The target was the abasic site processing protein from Pseudomonadota, possibly a single domain of it.

Target sequence: MCGRYALFSKNKIKKKFNIFIKPNYNLCPSNTVLVLDKEATPKFMKWHFKPLWGKSSFNIINARIETLSSKAVFKNSLRCIFIADGYFEWKRIKNIKKPFYHYYKSDLMFFAGIYNSNLECCIVTKESNKEISHIHNRQPLLLKKLSLKNWLKSNYDSSDISNDLIYYHEVDVKVNNPHNNDISNILEIK

Starting minibinder sequence: NVEDIVEDIINFLVMRTRKEKRRSLESDEFREFLRFMHPDASDEEIEEAIRRAENDPLFYIYSLYD

Structure prediction before any mutation:
């Protein structure tokens, strides 16, 4: 599952969306995060989707695209777009997990997401592309910049998935600690 | 299937402290929630998924939210 990401390009975000962000190199579940809502309007939402039904206290940070339409907990959810510079995934090697930072060379990443009327959101995930599946078997559903409205209007298909090359490198395990949120989290280890 | 249940256990408890995760994994409330989410799952599949989630290192990486 996808449980950590970064958004730090404050000048790009100000230019594109006319909003201020504080750079964060370790966005975690329960953080307030920047998304585009169903109207493509920038909003800050909590990254923890709580189902509107029942009295369950359990929160959700990912929804699998493969079962999104069939699970009752996601019924009547709205669609949003997470804005990111890149994300972290851990490669399992026996009893060790090694963190890798994933990014586009050229620009921002756009994750498919869902949210509810309480402005609570989660990331939509898919099976990893072949080139990154050796790190982890799930990835964010990455959307083409020009296709964001197809997702938001529930007119999504596989042609809307980004085909940009994903670059990645190993980072220091200090990123495991959610209190470490500075630029050193995305630097390649030697 | 059991792998989907494992993923849901980790997903549902990611925001909990280590103490709260342990308490949830032992609780009947959480098992009832898992049966609601996976109505075709047997009790044996649910208990296997709990055992697998407890042994997944990622389950504890997110535990640092205390």
């Amino acid at each position: 599952m996808c449980g950590r990401y970064a958004l730090f390009s404050k000048n790009k975000i100000k230019k594109k969306f006319n909003i201020f962000i504080k750079p964060n190199y370790n966005l975690c579940p329960s953080n307030t995060v920047l998304v585009l809502d169903k109207e493509a309007t920038p909003k800050f939402m909590k990254w923890h989707f709580k189902p509107l039904w029942g009295k369950s206290s359990f929160n959700i940070i990912n929804a699998r695209i493969e079962t999104l339409s069939s699970k009752a907990v996601f019924k009547n959810s709205l669609r949003c777009i997470f804005i990111a510079d890149g994300y972290f995934e851990w490669k399992r090697i026996k009893n060790i997990k090694k963190p890798f930072y994933h990014y586009y060379k050229s620009d921002l990443m756009f994750f498919a997401g869902i949210y509810n009327s309480n402005l609570e959101c989660c990331i939509v995930t898919k099976e990893s592309n072949k080139e990154i599946s050796h790190i982890h078997n799930r990835q964010p559903l990455l959307l083409k910049k020009l296709s964001l409205k197809n997702w938001l209007k529930s007119n999504y298909d596989s042609s809307d998935i980004s085909n940009d090359l994903i670059y990645y490198h190993e980072v220091d395990v200090k990123v495991n600690n959610p209190h470490n949120n500075d630029i050193s989290n995305i630097l390649e280890i030697k | 299937n059991v792998e989907d249940i494992v993923e849901d256990i980790i997903n549902f408890l990611v925001m909990r402290t280590r103490k709260e995760k342990r308490r949830s994994l032992e609780s009947d409330e959480f098992r009832e929630f898992l049966r609601f989410m996976h109505p075709d799952a047997s009790d044996e599949e649910i208990e296997e998924a709990i055992r697998r989630a407890e042994n997944d290192p990622l389950f504890y990486i997110y535990s640092l939210y205390d």

All structures and effects on binding described here were computed, and none was measured.

## Candidate 1: E3D

Of the starting design and its E3D variant, the variant was predicted to bind better. Binder E3, in helix 1, had no steady contact, and the shorter aspartate only grazed target R64. The pose shifted, however: binder E7 gained a salt bridge to target R138, and binder L58 reached target M1 and G3, while some packing on target F58 and I60 was lost. The benefit was probably indirect. E3D was carried forward.

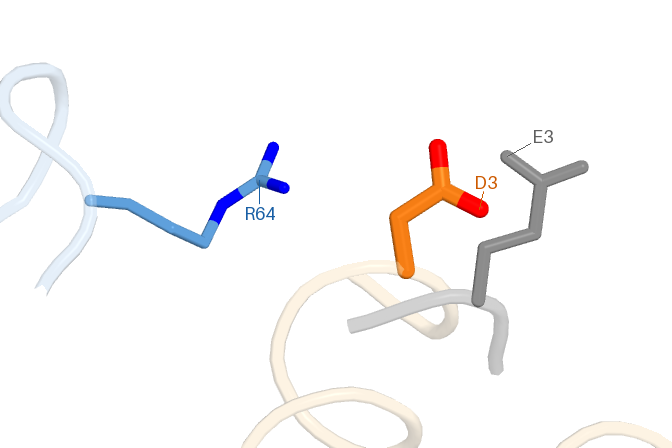
E3D beside target R64, with the old side chain in gray, the new one in orange and target residues in blue. In every panel, a dashed line is a polar contact in that particular model; the description keeps to bonds found in a majority of the models.

## Candidate 2: F12Y

For the F12Y variant, predicted affinity held about steady. Either ring at this helix 1 position packed against target F58, so the added hydroxyl seemed to bring nothing. The best design so far kept F12.

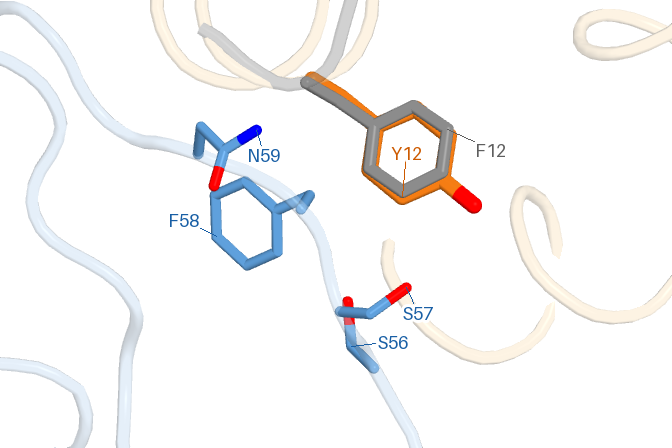
F12Y with target S56, S57, F58 and N59.

## Candidate 3: M37R

Upon M37R, the complex was predicted to form far less readily. Binder M37, in helix 3, had rested against target V73. The variant could not be placed with confidence, so its contacts were unknown. A charged side chain plausibly suited this hydrophobic spot poorly. M37 stayed.

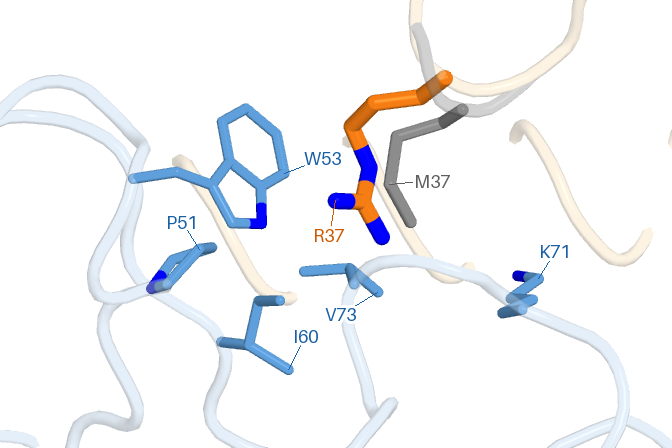
M37R laid onto the earlier design's pose, with target P51, W53, I60, K71 and V73.

## Candidate 4: D8T

With D8T, affinity was expected to decrease. Binder D8, in helix 1, had formed a salt bridge with target K71, whereas the neutral threonine found no lasting partner. Neighboring E7 also lost its bridge to target R138. New packing elsewhere apparently did not make up for the lost charge pairing, and the edit was dropped.

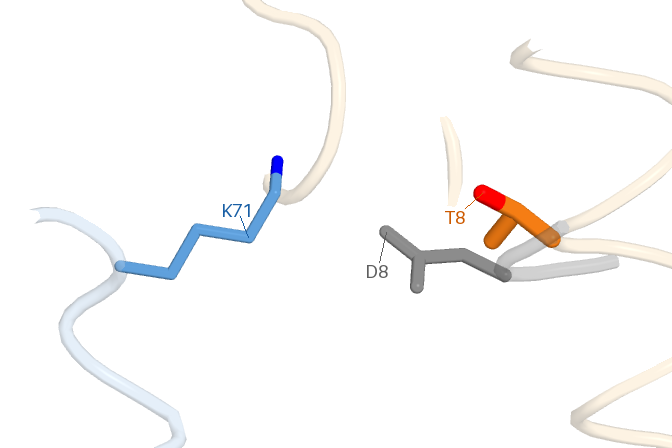
D8T beside target K71.

## Candidate 5: E32D

The binder was modified through E32D, and its predicted affinity fell. Binder E32, in helix 3, had paired with target K55. Aspartate kept the charge but held no contact, probably because it was one methylene shorter. The bridge from binder E7 to target R138 also disappeared. E32 was retained.

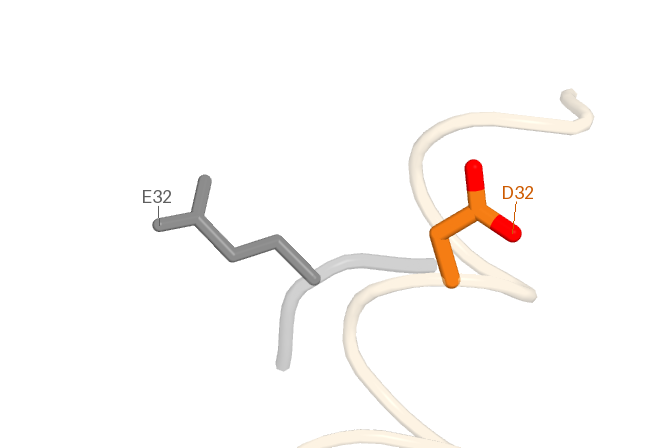
E32D with the old binder laid onto the new pose, and no target residue near enough to draw.

## Candidate 6: N55E

Between the best design so far and the N55E variant, neither was clearly the better binder in the prediction. Binder N55, in helix 4, had only brushed target R92 and K97. Glutamate packed against R92 and formed a salt bridge with it, yet this brought no clear gain, perhaps because water competed for both charges. The edit was not kept.

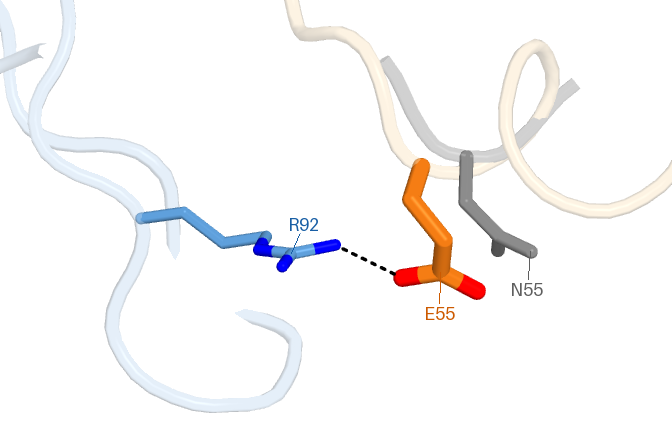
N55E beside target R92.

## Candidate 7: I61M

For the I61M variant, computed affinity declined. Binder I61, in helix 5, had packed against target W90 and N176. Methionine kept only N176, and binder Y65 came away from target P178. The branched isoleucine seemed to fit the tryptophan better than a flexible chain did, and it stayed.

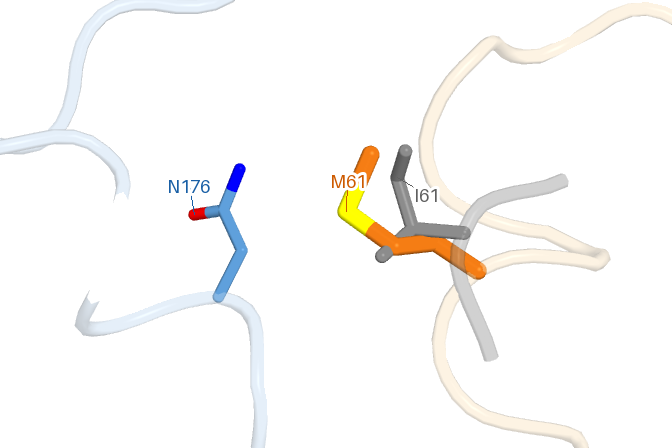
I61M beside target N176, with the old binder laid onto the new pose.

## Candidate 8: Y62R

Upon Y62R, the modelled complex formed less readily. Binder Y62, in helix 5, had lain against target R4 and P29, while arginine merely grazed target M1. The pose shifted, and binder D8 switched from target K71 to R64. Losing the ring and bringing a positive charge near target R4 could both have hurt. Y62 was kept.

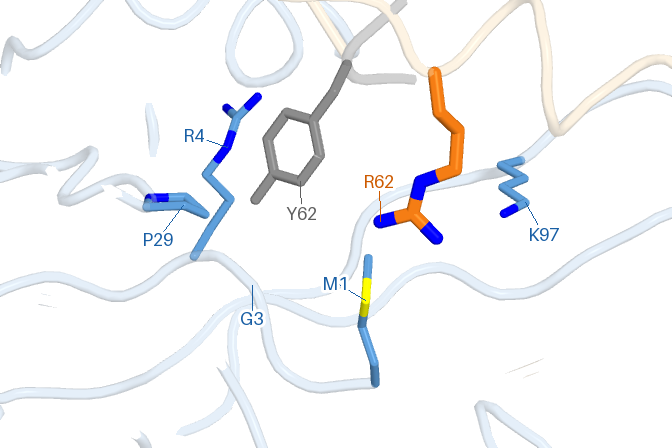
Y62R with target M1, G3, R4, P29 and K97.

## Candidate 9: F36Y

With F36Y, predicted affinity decreased. Binder F36, in helix 3, had packed against target W53 and V73, and tyrosine held neither contact. The hydroxyl tolerated at binder position 12 seemed unwelcome here, possibly because this nonpolar patch offered it no hydrogen-bond partner. The edit was discarded.

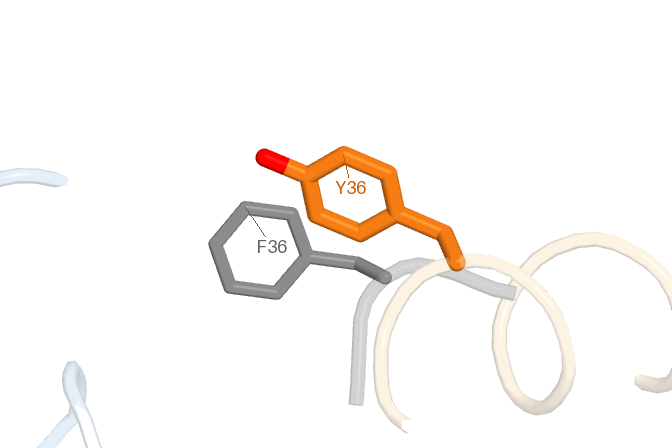
F36Y with the old binder laid onto the new pose, and no target residue near enough to draw.

## Candidate 10: E7Q

The E7Q edit lowered the binder's expected affinity. Glutamine at this helix 1 position still packed against target M1 and R64, but the glutamate's salt bridges to target R64 and R138 were gone. Since the two side chains were similar in shape, the missing charge was the likely cause. E7 remained.

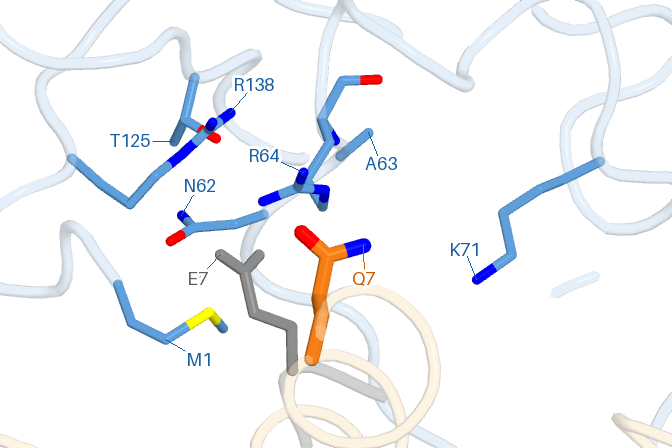
E7Q with target M1, N62, A63, R64, K71, T125 and R138.

## Candidate 11: I61R

Of the best design so far and the I61R variant, the former was the better predicted binder. Arginine in helix 5 kept neither of the isoleucine's contacts, with target W90 and N176, and the pose shifted. Like methionine, it gave up W90, which reinforced the inference that this site favored a compact hydrophobic side chain. Binder I61 stayed.

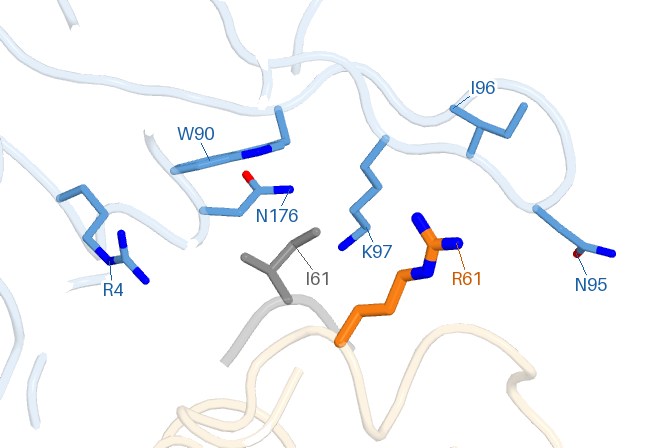
I61R with target R4, W90, N95, I96, K97 and N176.

## Candidate 12: N11S

For the N11S variant, predicted affinity improved. Binder N11, in helix 1, had packed on target I60 and hydrogen-bonded to the backbone of target I61 and N62. Serine made only light contact with that stretch and with target M1.

The pose shifted: binder E7 gained a hydrogen bond to the backbone of target M1, and binder D4 and D8 engaged target R64, while the bridges to target R138 and K71 were lost. The smaller residue may have let the helix settle differently. Similar R64 contacts had appeared with Y62R and I61R, so they alone did not explain the gain. N11S was carried forward with E3D.

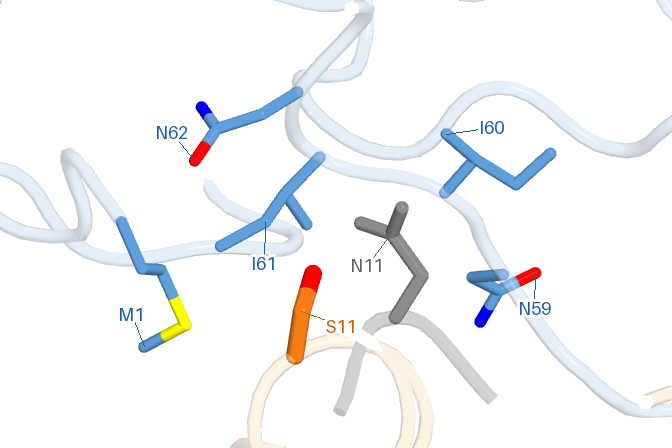
N11S with target M1, N59, I60, I61 and N62.

## Candidate 13: R18I

Upon R18I, the complex was predicted to form more readily. Neither residue at this helix 2 position held a steady contact with the target. Elsewhere, binder S11 gained packing on target I61 and binder E29 on target W53, while binder R16 slipped off target F58. The contacts offered no direct explanation, though the edit may have acted through the binder's own fold. R18I joined the best design so far.

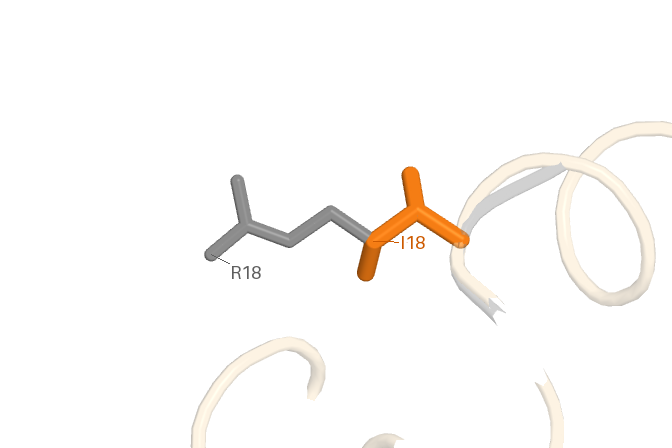
R18I, with no target residue near enough to draw.

## Candidate 14: L58W

With L58W, affinity was expected to decrease. Binder L58, in helix 5, had packed against target W90 and K97. Tryptophan kept W90 but exchanged K97 for target H136. The larger ring apparently fitted this site less well, and leucine was retained.

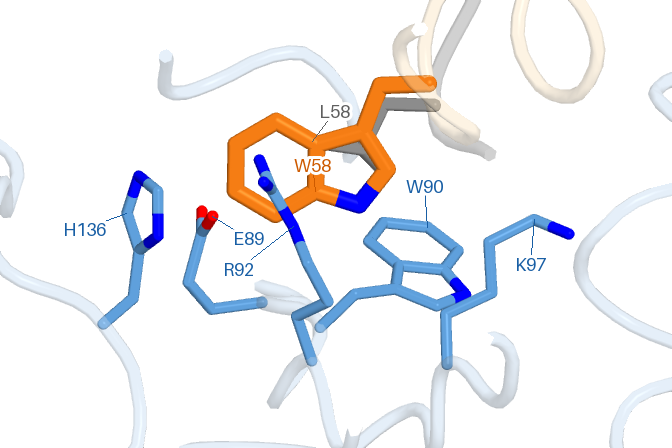
L58W with target E89, W90, R92, K97 and H136.

## Candidate 15: R16L

The binder was modified through R16L, and its computed affinity fell. Binder R16, in the loop after helix 1, had hydrogen-bonded to the backbone of target S57, which a leucine side chain could not do. Binder S11, L13 and M15 also lost packing, despite new hydrogen bonds from binder E29 to target S56. The arginine probably helped anchor the loop, and it was kept.

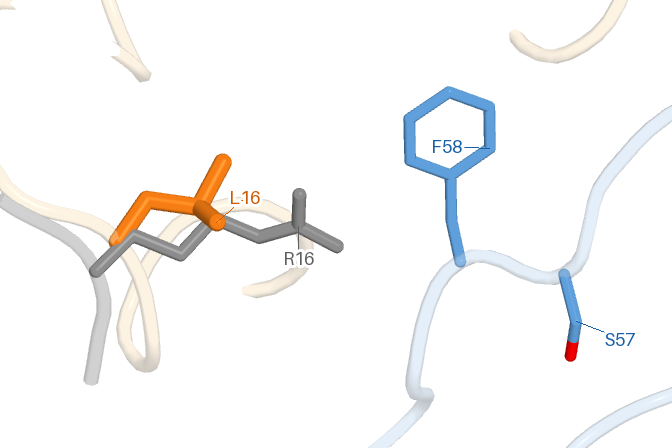
R16L with target S57 and F58.

## Candidate 16: Y65L

Of the best design so far and the Y65L variant, neither was predicted to bind clearly better. Binder Y65, in the C-terminal tail, had rested on target N177, while leucine made no steady contact. That peripheral contact seemed to contribute little. The edit was not adopted.

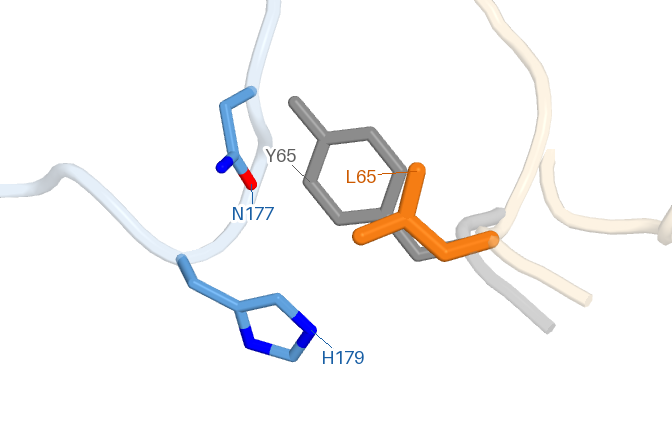
Y65L with target N177 and H179.

## Candidate 17: I10V

For the I10V variant, modelled affinity stayed about the same. Both side chains at this helix 1 position packed against target M1, and binder V14 also reached M1 in the variant, perhaps offsetting the smaller valine. I10 was left in place.

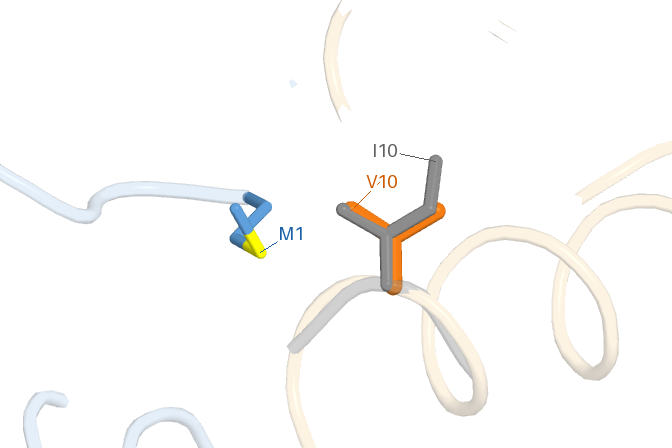
I10V beside target M1.

## Final design

The best design overall carried E3D+N11S+R18I. It was predicted to bind far better than the starting design, with a confidently modelled interface.

Final sequence: NVDDIVEDIISFLVMRTIKEKRRSLESDEFREFLRFMHPDASDEEIEEAIRRAENDPLFYIYSLYD

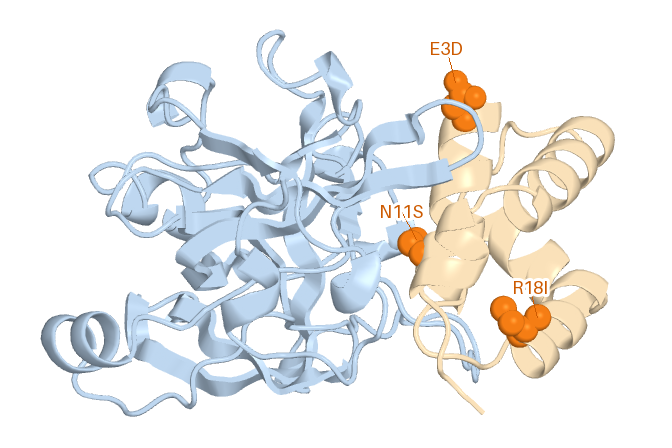
The whole final complex, with the target in pale blue, the binder in pale orange and the side chains that differ from the start as orange spheres.

## What the predictions favored

The predictions favored acidic residues on helix 1, where binder D4, E7 and D8 all ended up paired with target R64. Removing the charge at position 7 or 8 was unfavorable in the earlier pose. Nearby, small serine was preferred to asparagine at binder position 11, and either isoleucine or valine at position 10 covered target M1. In the following loop, arginine at position 16 supplied a hydrogen bond to the backbone of target S57.

Hydrophobic packing carried much of the rest. Binder F12, L13, F30, F33, F36 and M37 covered the target surface around W53, F58, I60 and V73, with glutamate preferred to aspartate at nearby binder position 32. On helix 5, binder L58 and I61 suited target W90 as medium-sized, branched side chains, and the ring of binder Y62 lay against target W90 and the N-terminal M1, G3 and R4.

The predictions argued against arginine at binder position 37 above all, and also against arginine at 61 or 62, methionine at 61, tryptophan at 58, tyrosine at 36 and leucine at 16. The edits at binder positions 12, 55 and 65 made little difference. Aspartate at 3 and isoleucine at 18 were favored despite little or no target contact, so their benefit may be specific to this binder.